Biochemist: The target is a DUF4412 domain-containing protein from Bacteroidota, possibly a single domain of it: MKNVFIFILMLLSASTMSYSQQASLTIINKSEREMTTKVMQGTEKKSTLHKTVTIAPKGKELIYFSETGRYFTKTMAVLLSKDTLTLNDTLYSKGTPFEVIADSKRGYSNITMKFIVKESKKPILDGSFPITRKEYDEN

The starting design is an 89-residue minibinder: SEDEEEAESMRNFLINEGFTGEAREISQRMIAVLDNEDDPAAAIASLRELLAEAEARAADPDVSPDEREDFEVLVSVARYMIERYERQQ

Structure prediction before any mutation:
């Protein structure tokens, strides 16, 4: 019994060390909207898709990175209509670019972002820039 | 450059959003920062003043709900602009 407990502790410790040796982004969705976030690598004009994540209302998601580089997010945030005959309310936005370091010599970035939506007739993802569906869909 | 293209994109958004009244005046002053301020520290200082003005208007009980929505958009955009300039320092 003691040997099994020690083994389990070593496995948990190794898992923790593995996460600390990777660059990561945690996105915390503080809103009532379902968010689909594209993490883009590069610049707003020339970028490639790194990862797409769906983040439940009030949920969070973790994204890992293997390459040092410049990244930004594009988010589609949907508020489902529950008590009306109206269509779902959808917004699209982009975040500011950020640097990720994923390099054994330079280290590993661990970034946390809190996504907050100010709900109104003109909903806005706080601290982000509104974009069109076309701009979101590109890539 | 990429910064110039982003400035043009932000400028076009602020023009095309169709703000009115005091919100339009704030948006025009934000555009003036984009057009005229080359020093990131000075741009940040100007934008922080505009951010505070928009926040105060959004909190004002005499501001209509529609006007408050416009000021809240300006608050978000001002924070976005400040963050972009901060990375240039």
């Amino acid at each position: 019994m003691k040997n099994v407990f020690i083994f389990i502790l070593m496995l948990l410790s190794a898992s923790t060390m593995s996460y600390s040796q990777q660059a990561s982004l945690t996105i915390i969705n503080k809103s009532e909207r379902e968010m689909t976030t594209k993490v883009m690598q590069g610049t707003e004009k020339k970028s490639t898709l790194h990862k797409t994540v769906t983040i439940a209302p009030k949920g969070k998601e973790l994204i890992y990175f293997s390459e040092t580089g410049r990244y930004f997010t594009k988010t589609m945030a949907v508020l489902l209509s529950k008590d009306t005959l109206t269509l779902n309310d959808t917004l699209y936005s982009k975040g500011t670019p950020f640097e990720v370091i994923a390099d054994s010599k330079r280290g590993y970035s661990n970034i946390t972002m809190k996504f907050i939506v100010k709900e109104s007739k003109k909903p806005i993802l706080d601290g982000s820039f509104p974009i069109t569906r076309k701009e979101y869909d590109e890539n | 450059s990429e910064d110039e293209e982003e400035a043009e994109s932000m400028r076009n958004f602020l023009i095309n959003e169709g703000f009115t009244g005091e919100a339009r005046e704030i948006s025009q002053r934000m555009i003036a920062v984009l057009d005229n301020e080359d020093d990131p520290a000075a741009a940040i200082a100007s934008l922080r003043e505009l951010l505070a003005e928009a926040e105060a208007r959004a909190a004002d009980p005499d501001v209509s709900p529609d006007e408050r929505e416009d000021f809240e958009v300006l608050v978000s955009v001002a924070r976005y602009m400040i963050e972009r300039y901060e990375r240039q320092q």

Where do they meet?

Structural biologist: Binder helices 1 and 4 lie against a site made mostly of loops, around target residues T43–K45, K94–F98 and K118–P130. All structures and outcomes here are computed predictions, untested by experiment.

Biochemist: Binder Y80, on helix 4, rests against target G95, T96, S128 and F129. Is Y80F expected to increase affinity?

Structural biologist: No; a large decrease is expected, and the binder can't be placed reliably. Phenylalanine lacks only the hydroxyl, so that group probably matters, though the contacts don't show why.

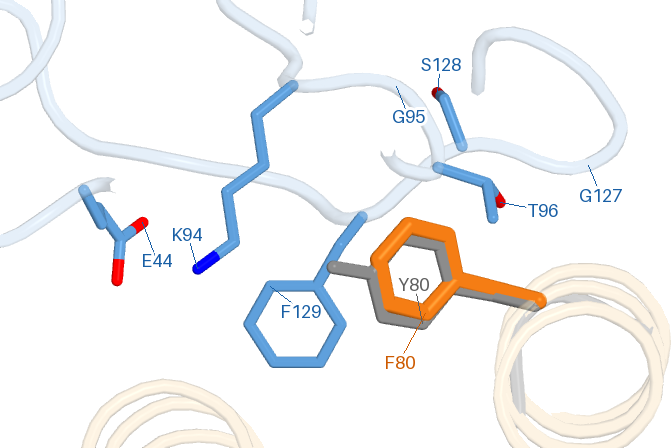
Y80F, with the old side chain gray, the new one orange, and target residues including T96, S128 and F129 blue. Only one of the repeated predictions is pictured each time, with dashes for its possible hydrogen bonds; the text goes by what most predictions agree on, which may be fewer bonds.

Biochemist: On helix 1, F13 touches target F129 and P130. What's your verdict on F13W?

Structural biologist: Favourable; predicted binding goes up, making this the current lead. Tryptophan keeps both partners, and its larger ring plausibly covers more of their hydrophobic surface.

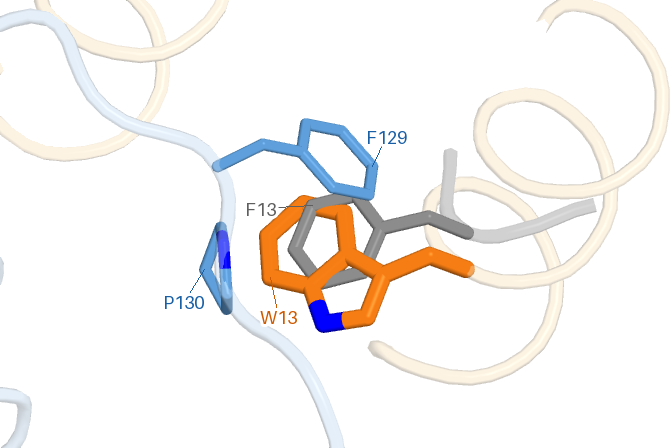
F13W beside target F129 and P130.

Biochemist: E83, on helix 4, contacts target T96 and hydrogen-bonds to it. Is the E83Q variant predicted to be the better binder?

Structural biologist: Yes, predicted better, so the swap is carried forward. Glutamine preserves both interactions, suggesting that the charge was a liability here.

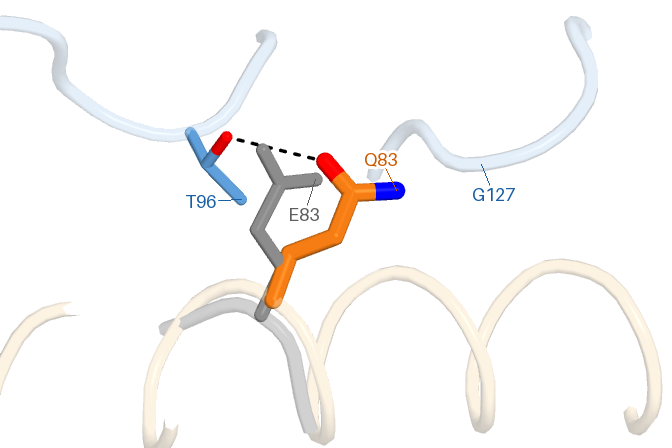
E83Q near target T96 and G127.

Biochemist: Binder W13 now covers target F129 and P130. Is W13Y expected to raise affinity?

Structural biologist: No; a decrease is expected. Tyrosine touches the same pair but, like phenylalanine, probably offers less surface than tryptophan. Binder R87 also comes near the like-charged target R70.

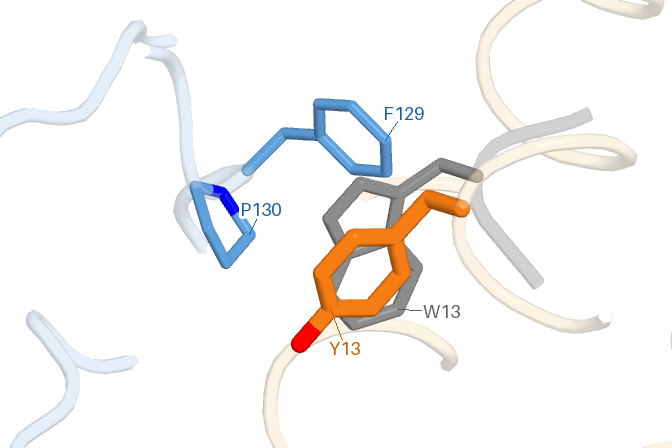
W13Y beside target F129 and P130.

Biochemist: S76, on helix 4, touches target I124 and hydrogen-bonds to the backbone of L125 and G127, while binder Y80 lies against target G95, T96, S128 and F129. How would you judge S76R/Y80R?

Structural biologist: Very unfavourable; predicted binding falls sharply. No dependable bound arrangement emerges. Two long, charged side chains may not fit so close to the target backbone, though their effects can't be separated.

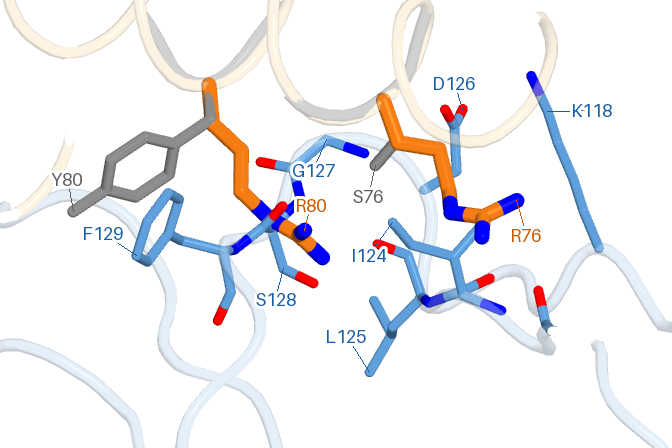
S76R/Y80R laid onto the earlier design's pose, with target residues including I124, L125, G127 and F129.

Biochemist: E5, on helix 1, lies against target K45 in a salt bridge. Is E5K predicted to bind better?

Structural biologist: No, predicted worse, although binder R84 gains contact with target T96. The new lysine only grazes target K45, presumably because attraction has become repulsion.

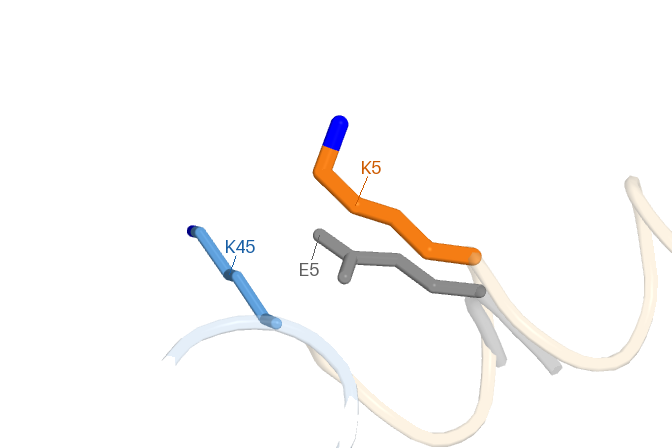
E5K beside target K45.

Biochemist: D66, on helix 4, forms a salt bridge with target K121. Should we expect higher affinity from D66Y?

Structural biologist: No; essentially no change is expected, and the current lead stands. Tyrosine finds no lasting partner, and binder E5 stops packing against target K45. The bridge to K121 seems dispensable, as solvent-exposed ion pairs often are.

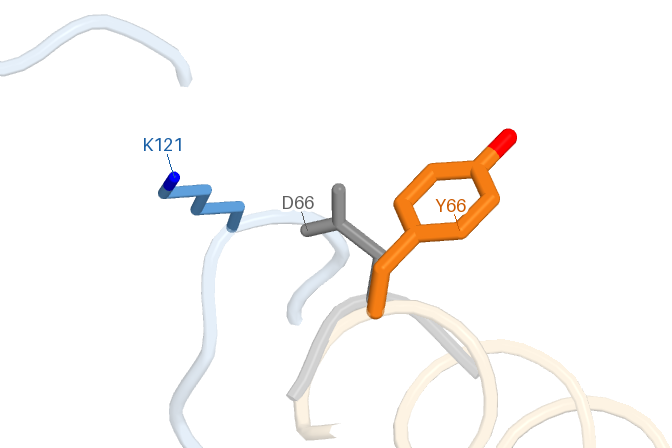
D66Y near target K121.

Biochemist: E2, on helix 1, touches target T43, sits near the like-charged E44 and pairs with target R70. What's the verdict on E2R?

Structural biologist: Strongly unfavourable; modelled binding drops a long way. Arginine makes no stable target contact. Losing the T43 contact and the attraction to R70 could both contribute.

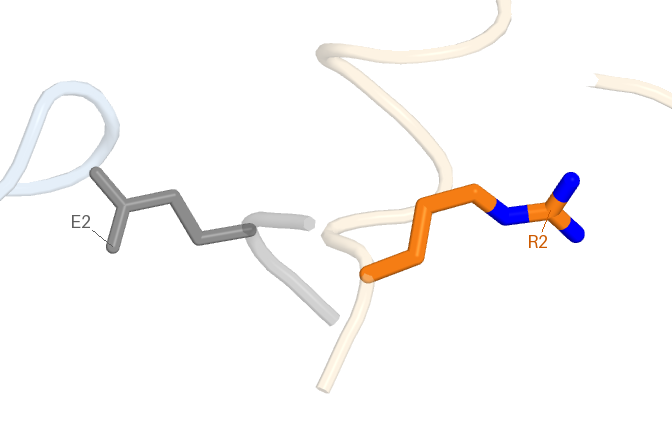
E2R, with the old binder laid onto the new pose and no target residue close enough to draw.

Biochemist: Back to binder E5 and its salt bridge with target K45. Is the E5F variant predicted to be better?

Structural biologist: No, predicted worse. The ring lies against target E44 and K45, but that apparently can't replace an acid beside the lysine.

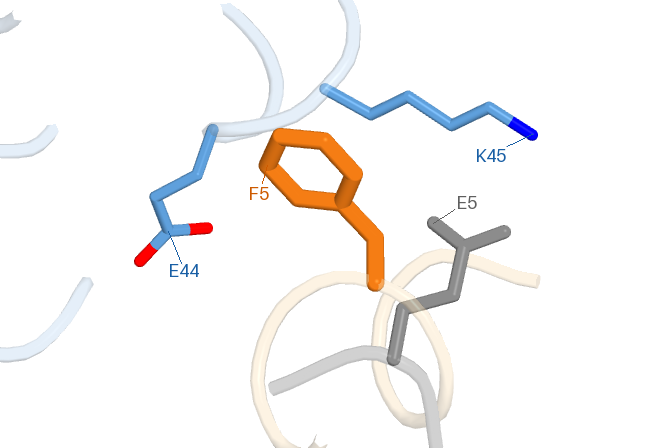
E5F with target E44 and K45.

Biochemist: On helix 4, E69 touches target S120 and K121 and hydrogen-bonds to the K121 backbone. Binder D70 forms a salt bridge with target K122. Is E69L/D70E expected to increase affinity?

Structural biologist: No; a large decrease is expected. Leucine keeps the packing, and binder Y80 gains contact with target G127, but the hydrogen bond and salt bridge disappear. Either loss could be responsible.

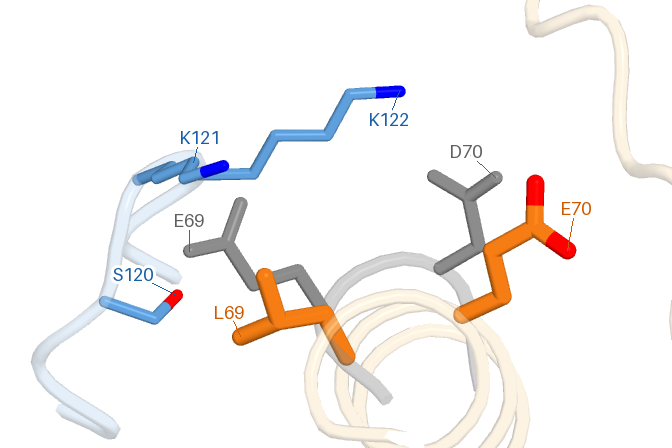
E69L/D70E beside target S120, K121 and K122.

Biochemist: Binder Y80 meets target G95, T96, S128 and F129, and binder Q83 touches and hydrogen-bonds to that same T96. Your verdict on Y80L/Q83T?

Structural biologist: Unfavourable; predicted binding goes far down, leaving no trustworthy model of the complex. I suspect the missing tyrosine, given Y80F, but this pair doesn't isolate it.

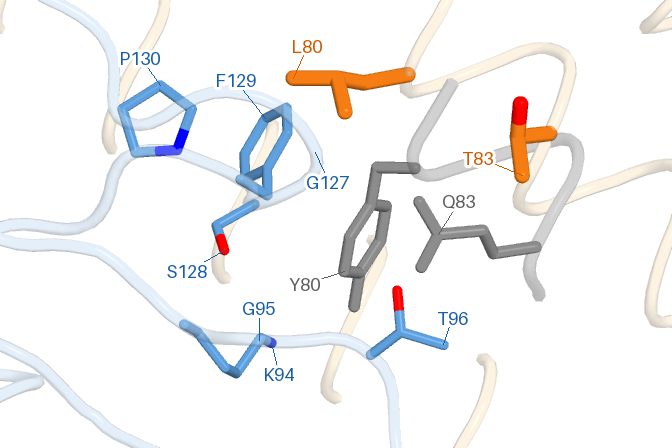
Y80L/Q83T among target residues including G95, T96, S128 and F129.

Biochemist: Binder E69 still touches target S120 and K121, bonding to the latter's backbone. Is E69L alone predicted to bind better?

Structural biologist: No, predicted far worse, even with binder D70 intact. Leucine touches both residues, but its side chain can't hydrogen-bond, which points to the backbone bond as the important interaction.

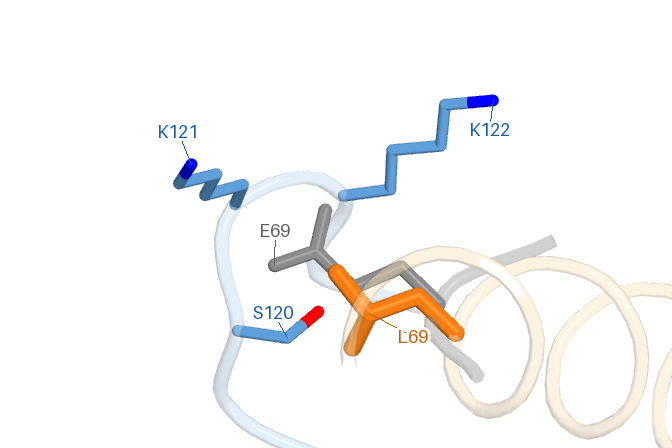
E69L beside target S120, K121 and K122.

Biochemist: Starting from that same glutamate and its contacts, is E69D expected to raise affinity?

Structural biologist: Yes, an increase is expected, and this becomes the current lead. Aspartate keeps the target S120 contact and K121 backbone bond, though it no longer packs against K121. Binder V73 now reaches target K122, so the shorter acid may let the loop settle closer.

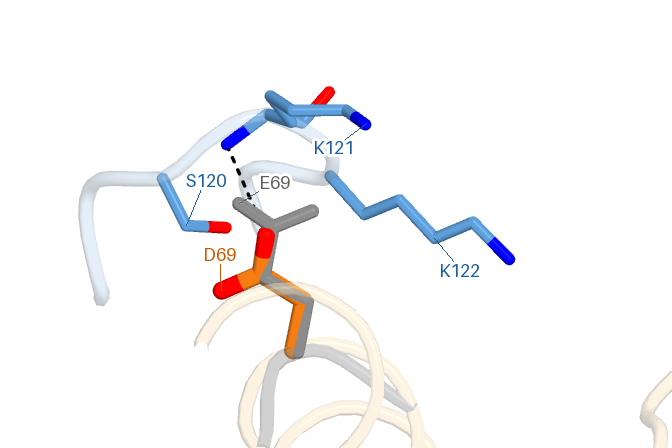
E69D beside target S120, K121 and K122.

Biochemist: On helix 4, E72 rests on target K118 in a salt bridge, while Q83 touches and hydrogen-bonds to target T96. How would you judge E72P/Q83V?

Structural biologist: Favourable; predicted binding rises, and both swaps join the current lead. Proline only brushes target K118 and I124, and valine touches T96 without the hydrogen bond. Target K122 gains contact with binder D69 but loses its contact with binder V73 and salt bridge with binder E17. These changes don't explain the gain, especially as proline usually strains a helix, and neither swap can be credited alone.

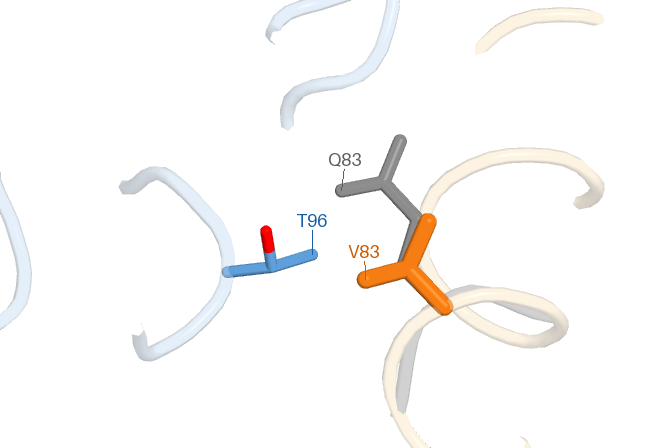
Q83V near target T96, with the old binder laid onto the new pose.

Biochemist: In the current lead, E2 touches target T43 and sits near E44, without the R70 bridge. Is E2L predicted to be the better binder?

Structural biologist: No, predicted worse. Leucine, like arginine, has no consistent target contact. Removing a possible repulsion from E44 apparently doesn't make up for losing T43.

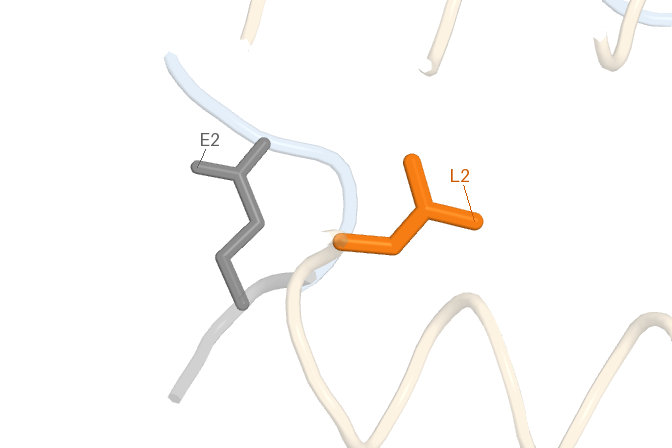
E2L, with the old binder laid onto the new pose and no target residue within drawing distance.

Biochemist: Binder E5 now simply rests against target K45. R84, on helix 4, forms a salt bridge with target E44 and touches P97. Is E5S/R84K expected to increase affinity?

Structural biologist: No; a decrease is expected. Serine loses hold of target K45, although binder E2 gains packing and a backbone hydrogen bond there. The new lysine keeps target P97, loses the E44 bridge and sits near the positive target R70. Either swap could account for the decline.

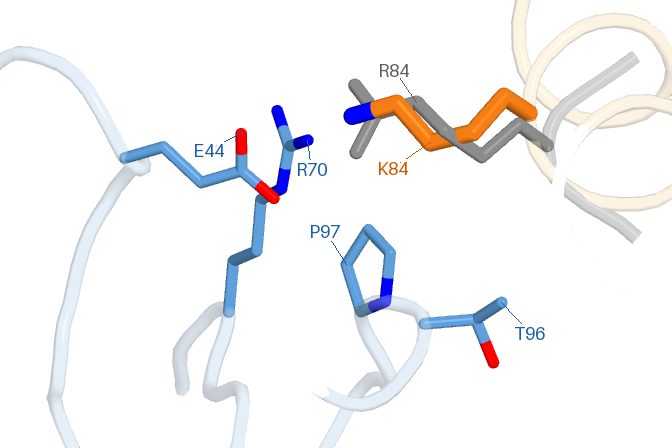
R84K with target E44, R70, T96 and P97.

Biochemist: Which design comes out best overall?

Structural biologist: The one carrying F13W/E69D/E72P/E83V relative to the start: SEDEEEAESMRNWLINEGFTGEAREISQRMIAVLDNEDDPAAAIASLRELLAEAEARAADPDVSPDERDDFPVLVSVARYMIVRYERQQ

It is predicted to bind far better than the starting design, with a confidently modelled interface.

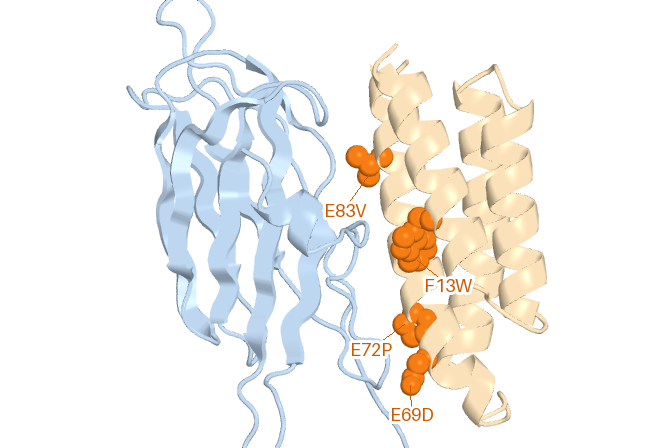
The final complex, with the target pale blue, the binder pale orange and side chains that differ from the start as orange spheres.

Biochemist: So what does this target want from a binder?

Structural biologist: The predictions favour aromatics around target F129: tryptophan at binder position 13 and tyrosine, hydroxyl included, at 80. They also favour hydrogen bonds to the target's loop backbone, from a short acid at 69 and probably serine at 76, which is never changed alone.

On helix 1, they prefer glutamates at 2 and 5, facing target T43 and K45. Position 83 seems best uncharged, as glutamine or, together with proline at 72, valine. Keeping binder D70 and R84 opposite target K122 and E44 looks prudent, though that evidence comes from paired swaps, whereas binder D66 appears replaceable.

The predictions argue against reversing the charge at 2 or 5, shrinking the ring at 13, replacing the tyrosine at 80, or trading the backbone hydrogen bond at 69 for hydrophobic contact alone.